# Designing a nanobody against a Streptomyces acyl carrier protein

Target, a Streptomyces acyl carrier protein (possibly one domain of it): MAVFDPSALLALPHDVSVLRALDVGVRAQILESRLCRTLGRALGVPPAHRIPADRPLRVLGVDSLLALHLKQQLERALRVRTVAHDQLREATLAQLAALLAEEVARPQEAAAAGVAGR

Starting nanobody, numbered sequentially along its chain: EVQLQASGGGLVQAGGSLRLSCAASGRTIDTFNMAWFRQAPGKEREFVTAIQAFGDKTSYTDSVKGRFTISRDNAKNTVYLEMNSLKPEDTAVYYCATARGLRDDDRFTESDMRYWGQGTQVTVSS

Predicted complex (target, then binder):
Amino acid sequence: MAVFDPSALLALPHDVSVLRALDVGVRAQILESRLCRTLGRALGVPPAHRIPADRPLRVLGVDSLLALHLKQQLERALRVRTVAHDQLREATLAQLAALLAEEVARPQEAAAAGVAGR
Amino acid sequence: EVQLQASGGGLVQAGGSLRLSCAASGRTIDTFNMAWFRQAPGKEREFVTAIQAFGDKTSYTDSVKGRFTISRDNAKNTVYLEMNSLKPEDTAVYYCATARGLRDDDRFTESDMRYWGQGTQVTVSS
């Protein structure tokens, strides 16, 4: 069973400020690259290979538990709200990166208080 | 930002059919959950149907199952609601809306929605 290390996904909040300053397309490219690398490590993919960004997470071997952990860590690290974890499994990494790129630019409220922003 | 334009409403006899469209602009709709709600006069707006982002899983309120079909055409950035076997109780203003996040039961409430289209009137005469 793959062990997901949530601290390896994304840098802490100062990366969010940098991401917000970038064009949305550049932001999406950066997020996609980091997601591919980090998820590849979590799934045990050899370092010489990148996981494809154009296939659903479910096909890449992301089960419901891993998807839930991924969702929680992304929302915490980026201070955003995303889709439900089972719905996330149907997204590609490219689609997820695009969603996150848009969500990072939206006004965020009190996500650190334990309730997802709405 | 997403802007939604609902259309296709009208007057129809009971047992008839209508097709509603919800055209989106601003962003592609494949990253949003899309839903239809309706509001009959003097009643609260209620959930009708939804189609999930990142795939085509659908959900329906019980009173429309088997009669209504939601679908999405990502190339046209449009969601459709095909309504068959219409009943007078289906008379309402129909609204399309977008959201992120899902409840465990794959249904949406009004508070889950972020962007709303203007409504289109459906009137079913007996």
């Amino acid at each position: 069973m793959a062990v997901f290390d949530p601290s390896a996904l994304l840098a802490l909040p100062h990366d969010v400020s940098v991401l917000r300053a970038l064009d949305v397309g550049v932001r999406a490219q950066i997020l996609e690259s980091r997601l591919c690398r980090t998820l590849g490590r979590a799934l045990g993919v050899p370092p010489a290979h990148r996981i494809p960004a154009d296939r659903p997470l479910r096909v890449l071997g992301v089960d419901s538990l891993l998807a839930l952990h991924l969702k929680q860590q992304l929302e915490r690290a980026l201070r955003v709200r995303t889709v439900a974890h089972d719905q996330l499994r149907e997204a590609t990494l490219a689609q997820l990166a695009a969603l996150l790129a848009e969500e990072v630019a939206r006004p965020q409220e009190a996500a650190a208080a334990g309730v997802a922003g709405r | 930002e997403v802007q939604l334009q609902a259309s296709g409403g009208g007057l129809v006899q009971a047992g008839g059919s209508l097709r509603l469209s919800c055209a989106a602009s601003g962003r592609t709709i494949d990253t949003f959950n899309m839903a239809w709600f309706r509001q009959a006069p003097g009643k609260e707006r209620e959930f009708v149907t939804a189609i999930q982002a990142f795939g085509d899983k659908t959900s329906y309120t019980d009173s429309v199952k088997g009669r209504f079909t939601i679908s999405r055409d990502n190339a046209k950035n449009t969601v459709y609601l095909e309504m068959n076997s219409l009943k007078p109780e289906d008379t309402a203003v129909y609204y399309c809306a977008t959201a992120r996040g899902l409840r465990d039961d794959d249904r949406f409430t009004e508070s889950d929605m972020r962007y709303w289209g203007q409504g289109t009137q459906v009137t079913v005469s007996s």

All structures and changes in binding described here come from computation, not experiment.

## 1. G101Q

G101Q left predicted binding about the same. The binder's Gly101, in CDR3, had only grazed target Thr82, Val83 and Ala84. The variant could not be placed reliably, so the glutamine's contacts were unknown. The starting nanobody remained the working design.

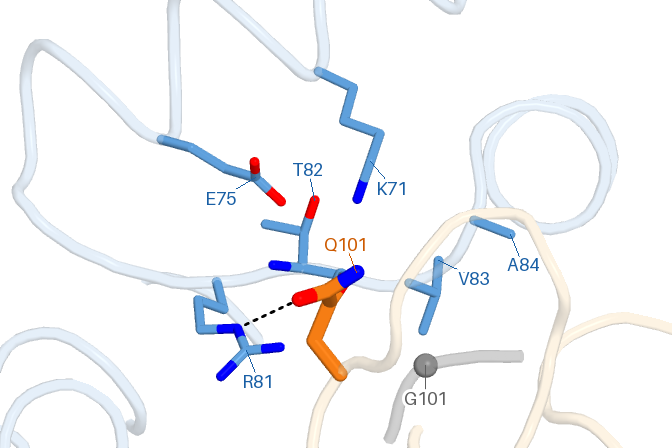
G101Q, with the old residue in gray, the new in orange and target residues, including Thr82, Val83 and Ala84, in blue. The close-ups each come from a single predicted structure, whose polar contacts are dashed; a bond that most other predictions lack is treated as absent in the text.

## 2. N33S/R100E

N33S/R100E gave a poorer predicted binder and was dropped. Binder Asn33 had hydrogen-bonded to target Gln87, while binder Arg100 had touched target Leu99 and formed a salt bridge with Glu103. Reversing the charge beside that glutamate may have caused repulsion, but the new pose was uncertain and neither mutation was tested alone.

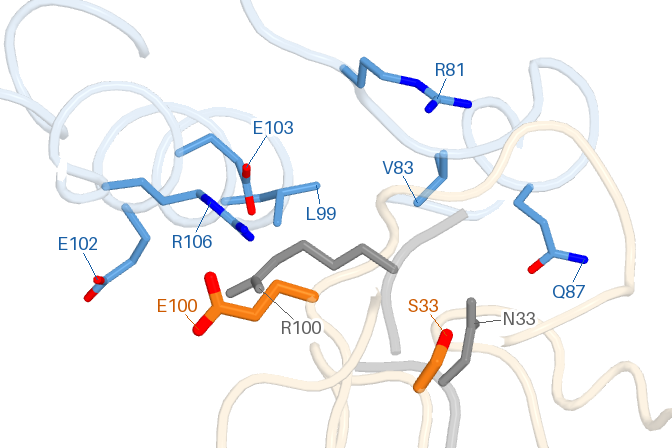
N33S/R100E with target Gln87, Leu99 and Glu103.

## 3. D112Y/R114Q

With D112Y/R114Q, the modelled interaction hardly changed, and the pair was not kept. Binder position 112 made no lasting contact before or after. Gln114 removed a positive charge near target Arg106 but gained no partner.

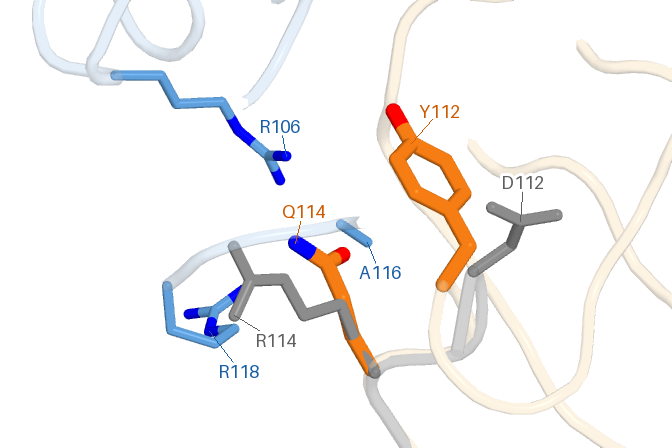
D112Y/R114Q with target Arg106 and Arg118, the old binder overlaid on the new pose.

## 4. T31I

The T31I variant was predicted to bind more tightly and became the working design. In CDR1, Thr31 had only brushed target Gln95 and Leu99, whereas isoleucine settled against Gln95, Ala98 and Leu99. Its larger, nonpolar side chain probably covered this helical patch better. The pose shifted, costing binder Arg100 its contacts with target Leu99 and Glu103.

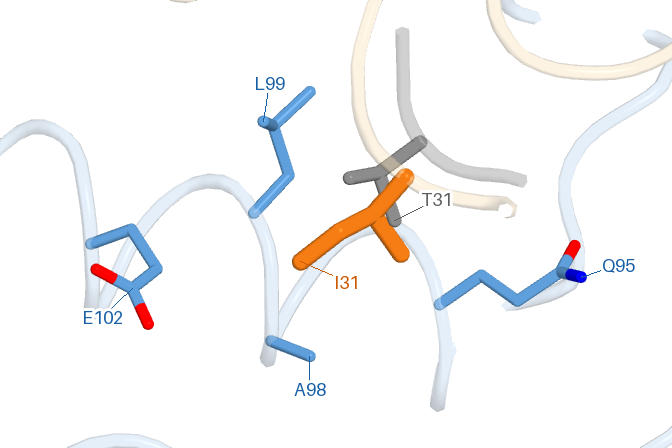
T31I with target Gln95, Ala98 and Leu99.

## 5. R27Y/L102Y/D104I

R27Y/L102Y/D104I was expected to reduce affinity and was discarded. Binder Arg27 and Asp104 had formed salt bridges with target Glu102 and Lys71, respectively, and binder Leu102 had rested against target Arg81. Losing both charge pairs was a plausible cause, though no dependable pose emerged to support it.

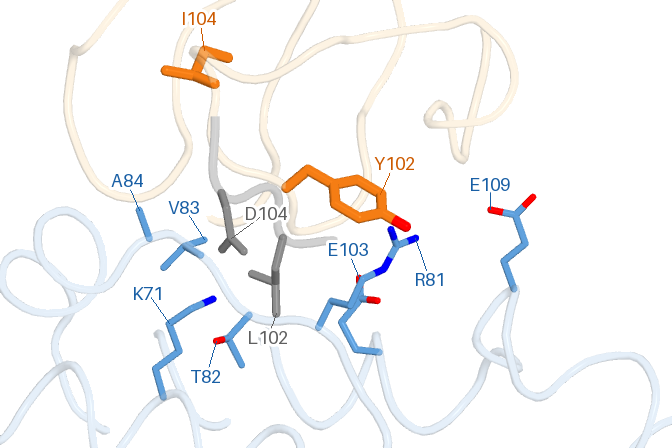
L102Y/D104I with target Lys71 and Arg81, the variant overlaid on the earlier pose.

## 6. R114Q

R114Q alone was computed to be neutral, so the working design stood. Binder Arg114 had engaged the target's Glu102 backbone and Glu103 side chain, but also lay against the like-charged Arg106. Glutamine kept none of these contacts, while binder Arg100 came to touch target Arg106. Lost attraction and relieved repulsion may have cancelled.

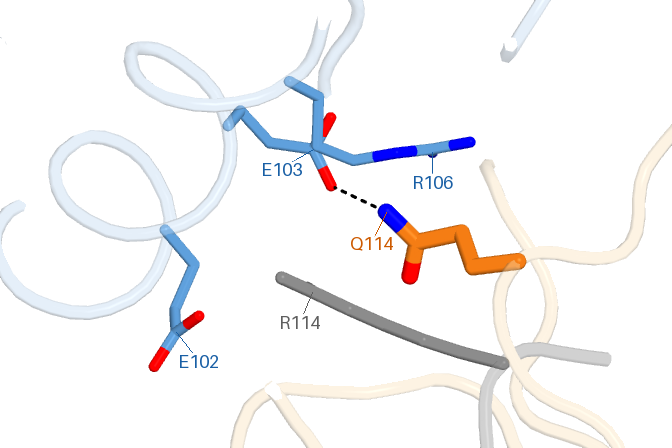
R114Q with target Glu102, Glu103 and Arg106.

## 7. F32Y/Q52L/G101Q/L102F

The modelled interaction got stronger with F32Y/Q52L/G101Q/L102F, and all four mutations were carried forward. Binder Phe32 had leaned against target Glu102, and tyrosine, with its added hydroxyl, hydrogen-bonded to it. Binder Leu52 kept glutamine's contact with target Gln87, and binder Gln101 reached target Leu99 where glycine had had no steady partner. Binder Phe102 traded leucine's contact with target Arg81 for a light touch on Thr82. The new hydrogen bond and packing probably helped, but no single mutation could be credited.

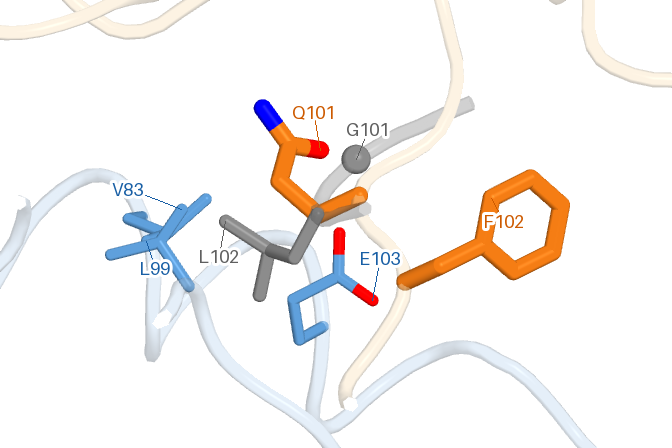
G101Q/L102F with target Val83, Leu99 and Glu103, the old binder overlaid on the new pose.

## 8. I31Y/Y32K/Q101I

I31Y/Y32K/Q101I was computed to be unfavorable and was set aside. Binder Tyr31 lost isoleucine's contact with target Gln95 but touched Ala98, Leu99 and Glu102, hydrogen-bonding to the last. Binder Lys32 replaced a hydrogen bond to that glutamate with a salt bridge, and binder position 101 switched from target Leu99 to Val83. These reasonable-looking contacts did not explain the decline.

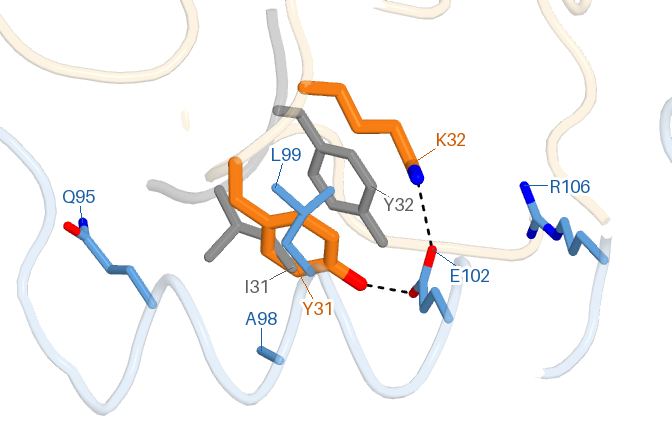
I31Y/Y32K with target Gln95, Ala98, Leu99 and Glu102.

## 9. F54L

The F54L variant was predicted to bind more weakly, so phenylalanine stayed. In CDR2, Phe54 had spanned target Val83, Gln87, Glu90, Ala91, Gln95 and Leu99. Leucine retained only the nonpolar members of that group. The pose shifted, and although contacts appeared elsewhere, binder Asn33, Leu52 and Ala53 all let go of target Gln87. The broad aromatic ring seemed both to fill this site and to position its neighbors.

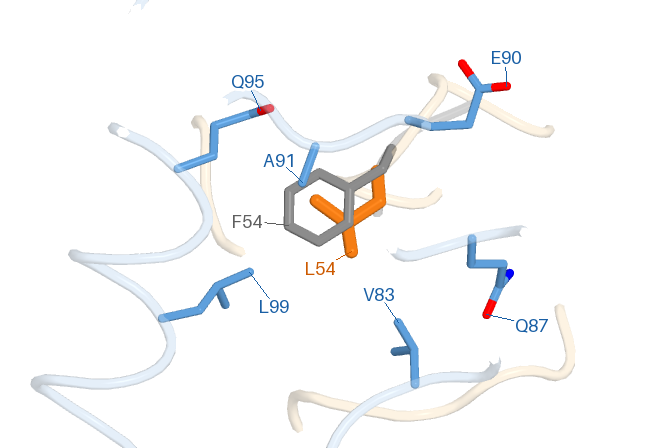
F54L with target Val83, Gln87, Glu90, Ala91, Gln95 and Leu99.

## 10. Q101V/R103D/R114Y

Expected affinity was essentially unchanged by Q101V/R103D/R114Y, which was not adopted. In a shifted pose, binder Tyr114 touched target Arg106 without arginine's like charge and hydrogen-bonded to target Glu103. Binder Val101, however, lost glutamine's contact with target Leu99, and binder Asp103 only skimmed the surface. Gains and losses may have balanced.

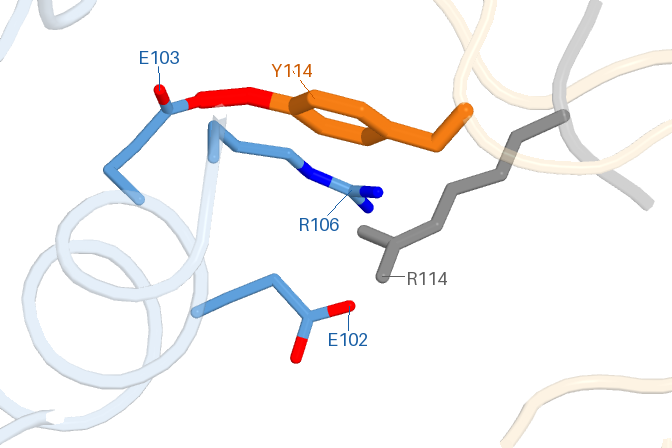
R114Y with target Glu102, Glu103 and Arg106.

## 11. L52E/F54L/Q101M

L52E/F54L/Q101M produced a far poorer predicted binder and was rejected. It repeated the ring loss of design 9 while replacing binder Leu52 and Gln101, which had touched target Gln87 and Leu99, respectively. Burying a charge at position 52 could have added a penalty, but without a reliable pose this remained conjecture.

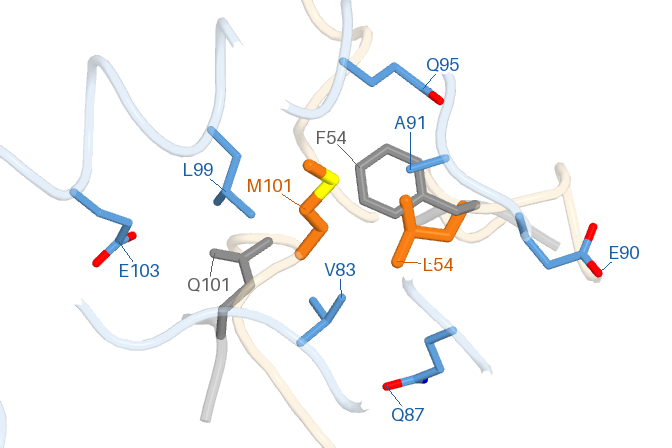
F54L/Q101M with target Val83, Gln87, Ala91 and Leu99.

## 12. R27Y/Q101L

R27Y/Q101L made little difference to predicted binding and was left behind. Binder position 27 lost its salt bridge to target Glu102. As the pose shifted, binder position 101 moved from target Leu99 to Arg81 and Thr82, and binder Tyr32 picked up Leu99. The new packing may have offset the lost charge pair.

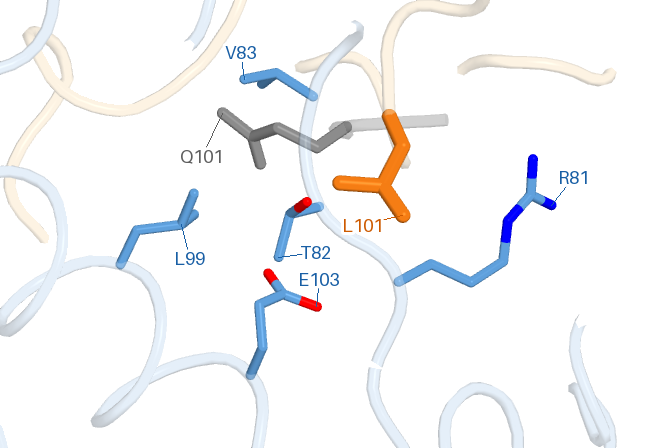
Q101L with target Arg81, Thr82 and Leu99.

## 13. A99G/R114E

A99G/R114E was expected to enhance affinity and entered the working design. Binder Glu114 turned a like-charge encounter with target Arg106 into a salt bridge. In the shifted pose, binder Arg100 regained its bridge to target Glu103 and binder Asp104 met target Ala84, while binder Leu52 left target Gln87.

Because glutamine at position 114 had been neutral, creating attraction probably mattered more than removing repulsion. Binder position 99 had no steady contact either way, but glycine's flexibility could also have contributed.

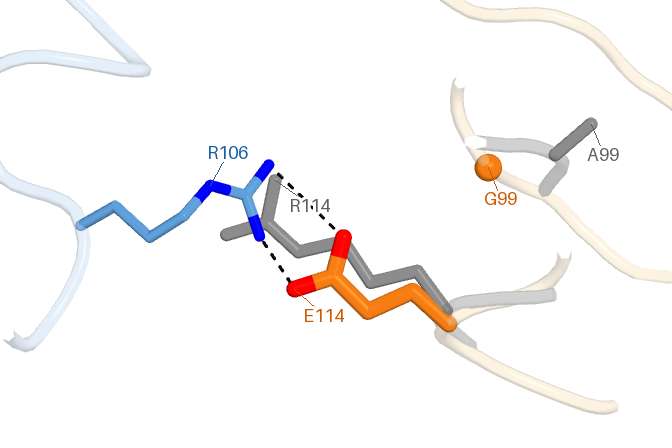
A99G/R114E with target Arg106, the old binder overlaid on the new pose.

## 14. R100Y/F102Y/R103F

With R100Y/F102Y/R103F, the modelled interaction got much weaker, and the working design was retained. Binder Arg100 had linked the target's Arg81 backbone and Glu103, whereas tyrosine merely lay against target Arg106. Binder Tyr102 lost phenylalanine's contacts with target Arg81 and Thr82, and binder position 103 stayed peripheral. CDR3 appeared to have lost its hold on both a loop and a helix.

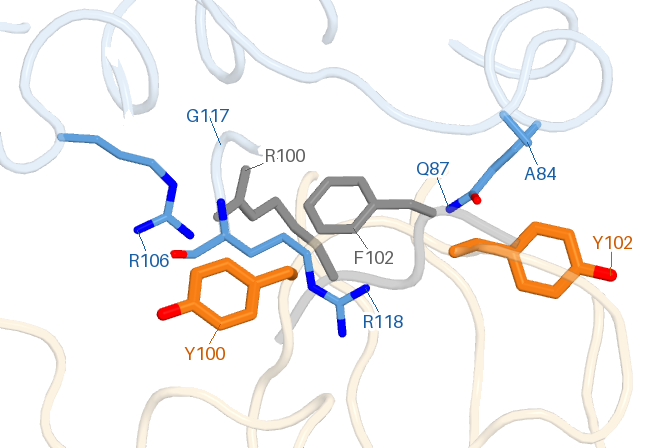
R100Y/F102Y with target Ala84 and Arg106, the old binder overlaid on the new pose.

## 15. R100W/R103E

The R100W/R103E variant was predicted to bind far more weakly and was dropped. Binder Trp100 reached target Leu99 but reproduced neither arginine's salt bridge nor its backbone hydrogen bond. Binder position 103 only grazed target Ala84 before and after, making the loss of Arg100 the likelier cause.

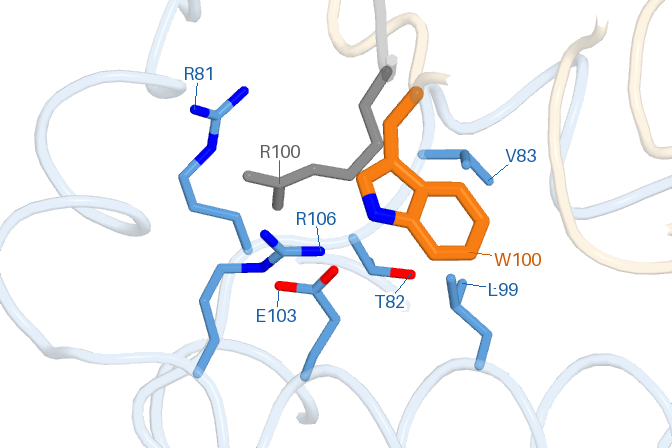
R100W with target Arg81, Leu99 and Glu103.

## 16. R103D/R107E/M113F

R103D/R107E/M113F yielded a better predicted binder, which became the working design. Binder position 103 still only brushed target Ala84, and positions 107 and 113 had no lasting target contact before or after. Binder Arg100 gained a hydrogen bond to the target's Thr82 backbone, suggesting an indirect effect on CDR3. The mutated residues' own contacts did not explain the gain.

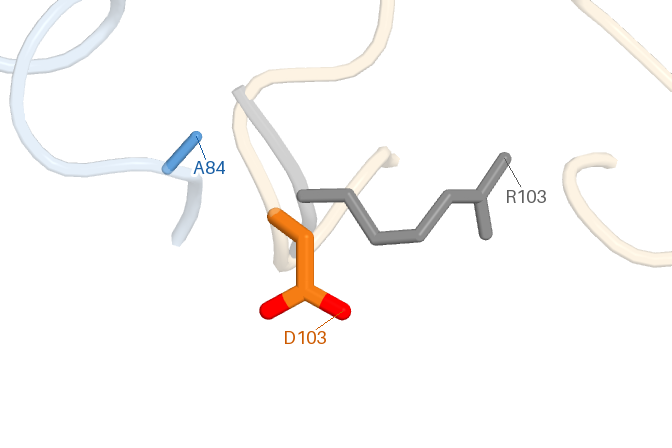
R103D with target Ala84.

## 17. Y32I/N33S/R100D

Y32I/N33S/R100D was computed to be strongly unfavorable and was not kept. Binder Ile32 lost tyrosine's contacts with target Leu99 and Glu103, although binder Ser33 preserved the hydrogen bond to target Gln87. Binder Asp100 exchanged arginine's network for a salt bridge with target Arg81. The pose shifted, and binder Ile31 left its helical patch. The new charge pairing apparently could not repay these losses.

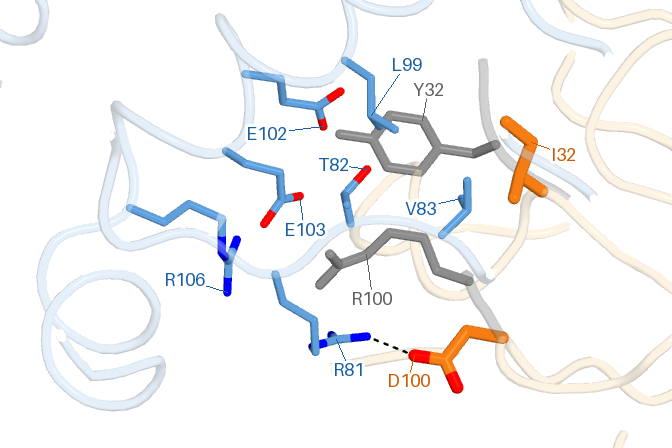
Y32I/R100D with target Arg81, Val83, Leu99 and Glu103.

## What this target wants from a binder

Design 16 was the best overall and a far better predicted binder than the start. It carried T31I/F32Y/Q52L/A99G/G101Q/L102F/R103D/R107E/M113F/R114E, and its interface was modelled with confidence.

Its sequence: EVQLQASGGGLVQAGGSLRLSCAASGRTIDIYNMAWFRQAPGKEREFVTAILAFGDKTSYTDSVKGRFTISRDNAKNTVYLEMNSLKPEDTAVYYCATGRQFDDDDEFTESDFEYWGQGTQVTVSS

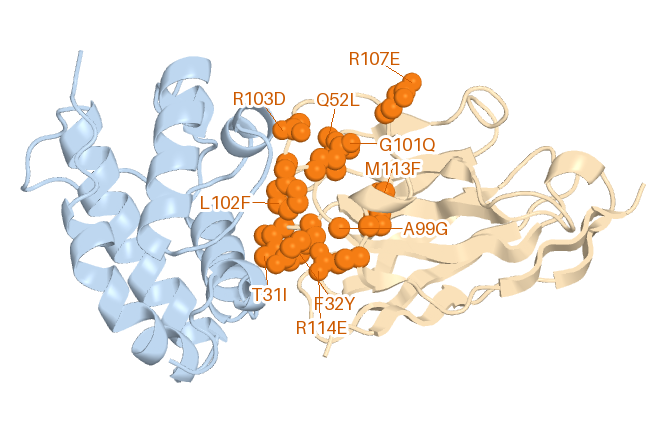
The whole final complex, with the target in pale blue, the binder in pale orange and side chains that differ from the start as orange spheres.

The predictions favored nonpolar cover for the target's helical surface: binder Ile31 against target Gln95, Ala98 and Leu99, and the ring of binder Phe54 against target Gln87, Glu90, Ala91 and Gln95. Hydrogen bonds flanked this packing, from binder Tyr32 and Asn33 to target Glu103 and Gln87, respectively.

In CDR3, they favored matched charges: arginine at 100 to link target Glu103 with the backbone of Arg81 and Thr82, and glutamate at 114 opposite target Arg106. Binder Gln101 and Phe102 lined the target loop, with position 101 tolerating several side chains.

The predictions argued against shrinking binder Phe54 to leucine or replacing binder Arg100 with an acidic or aromatic residue, although Arg100 was never mutated alone. A new salt bridge or hydrogen bond did not by itself ensure tighter predicted binding, particularly when existing contacts were lost.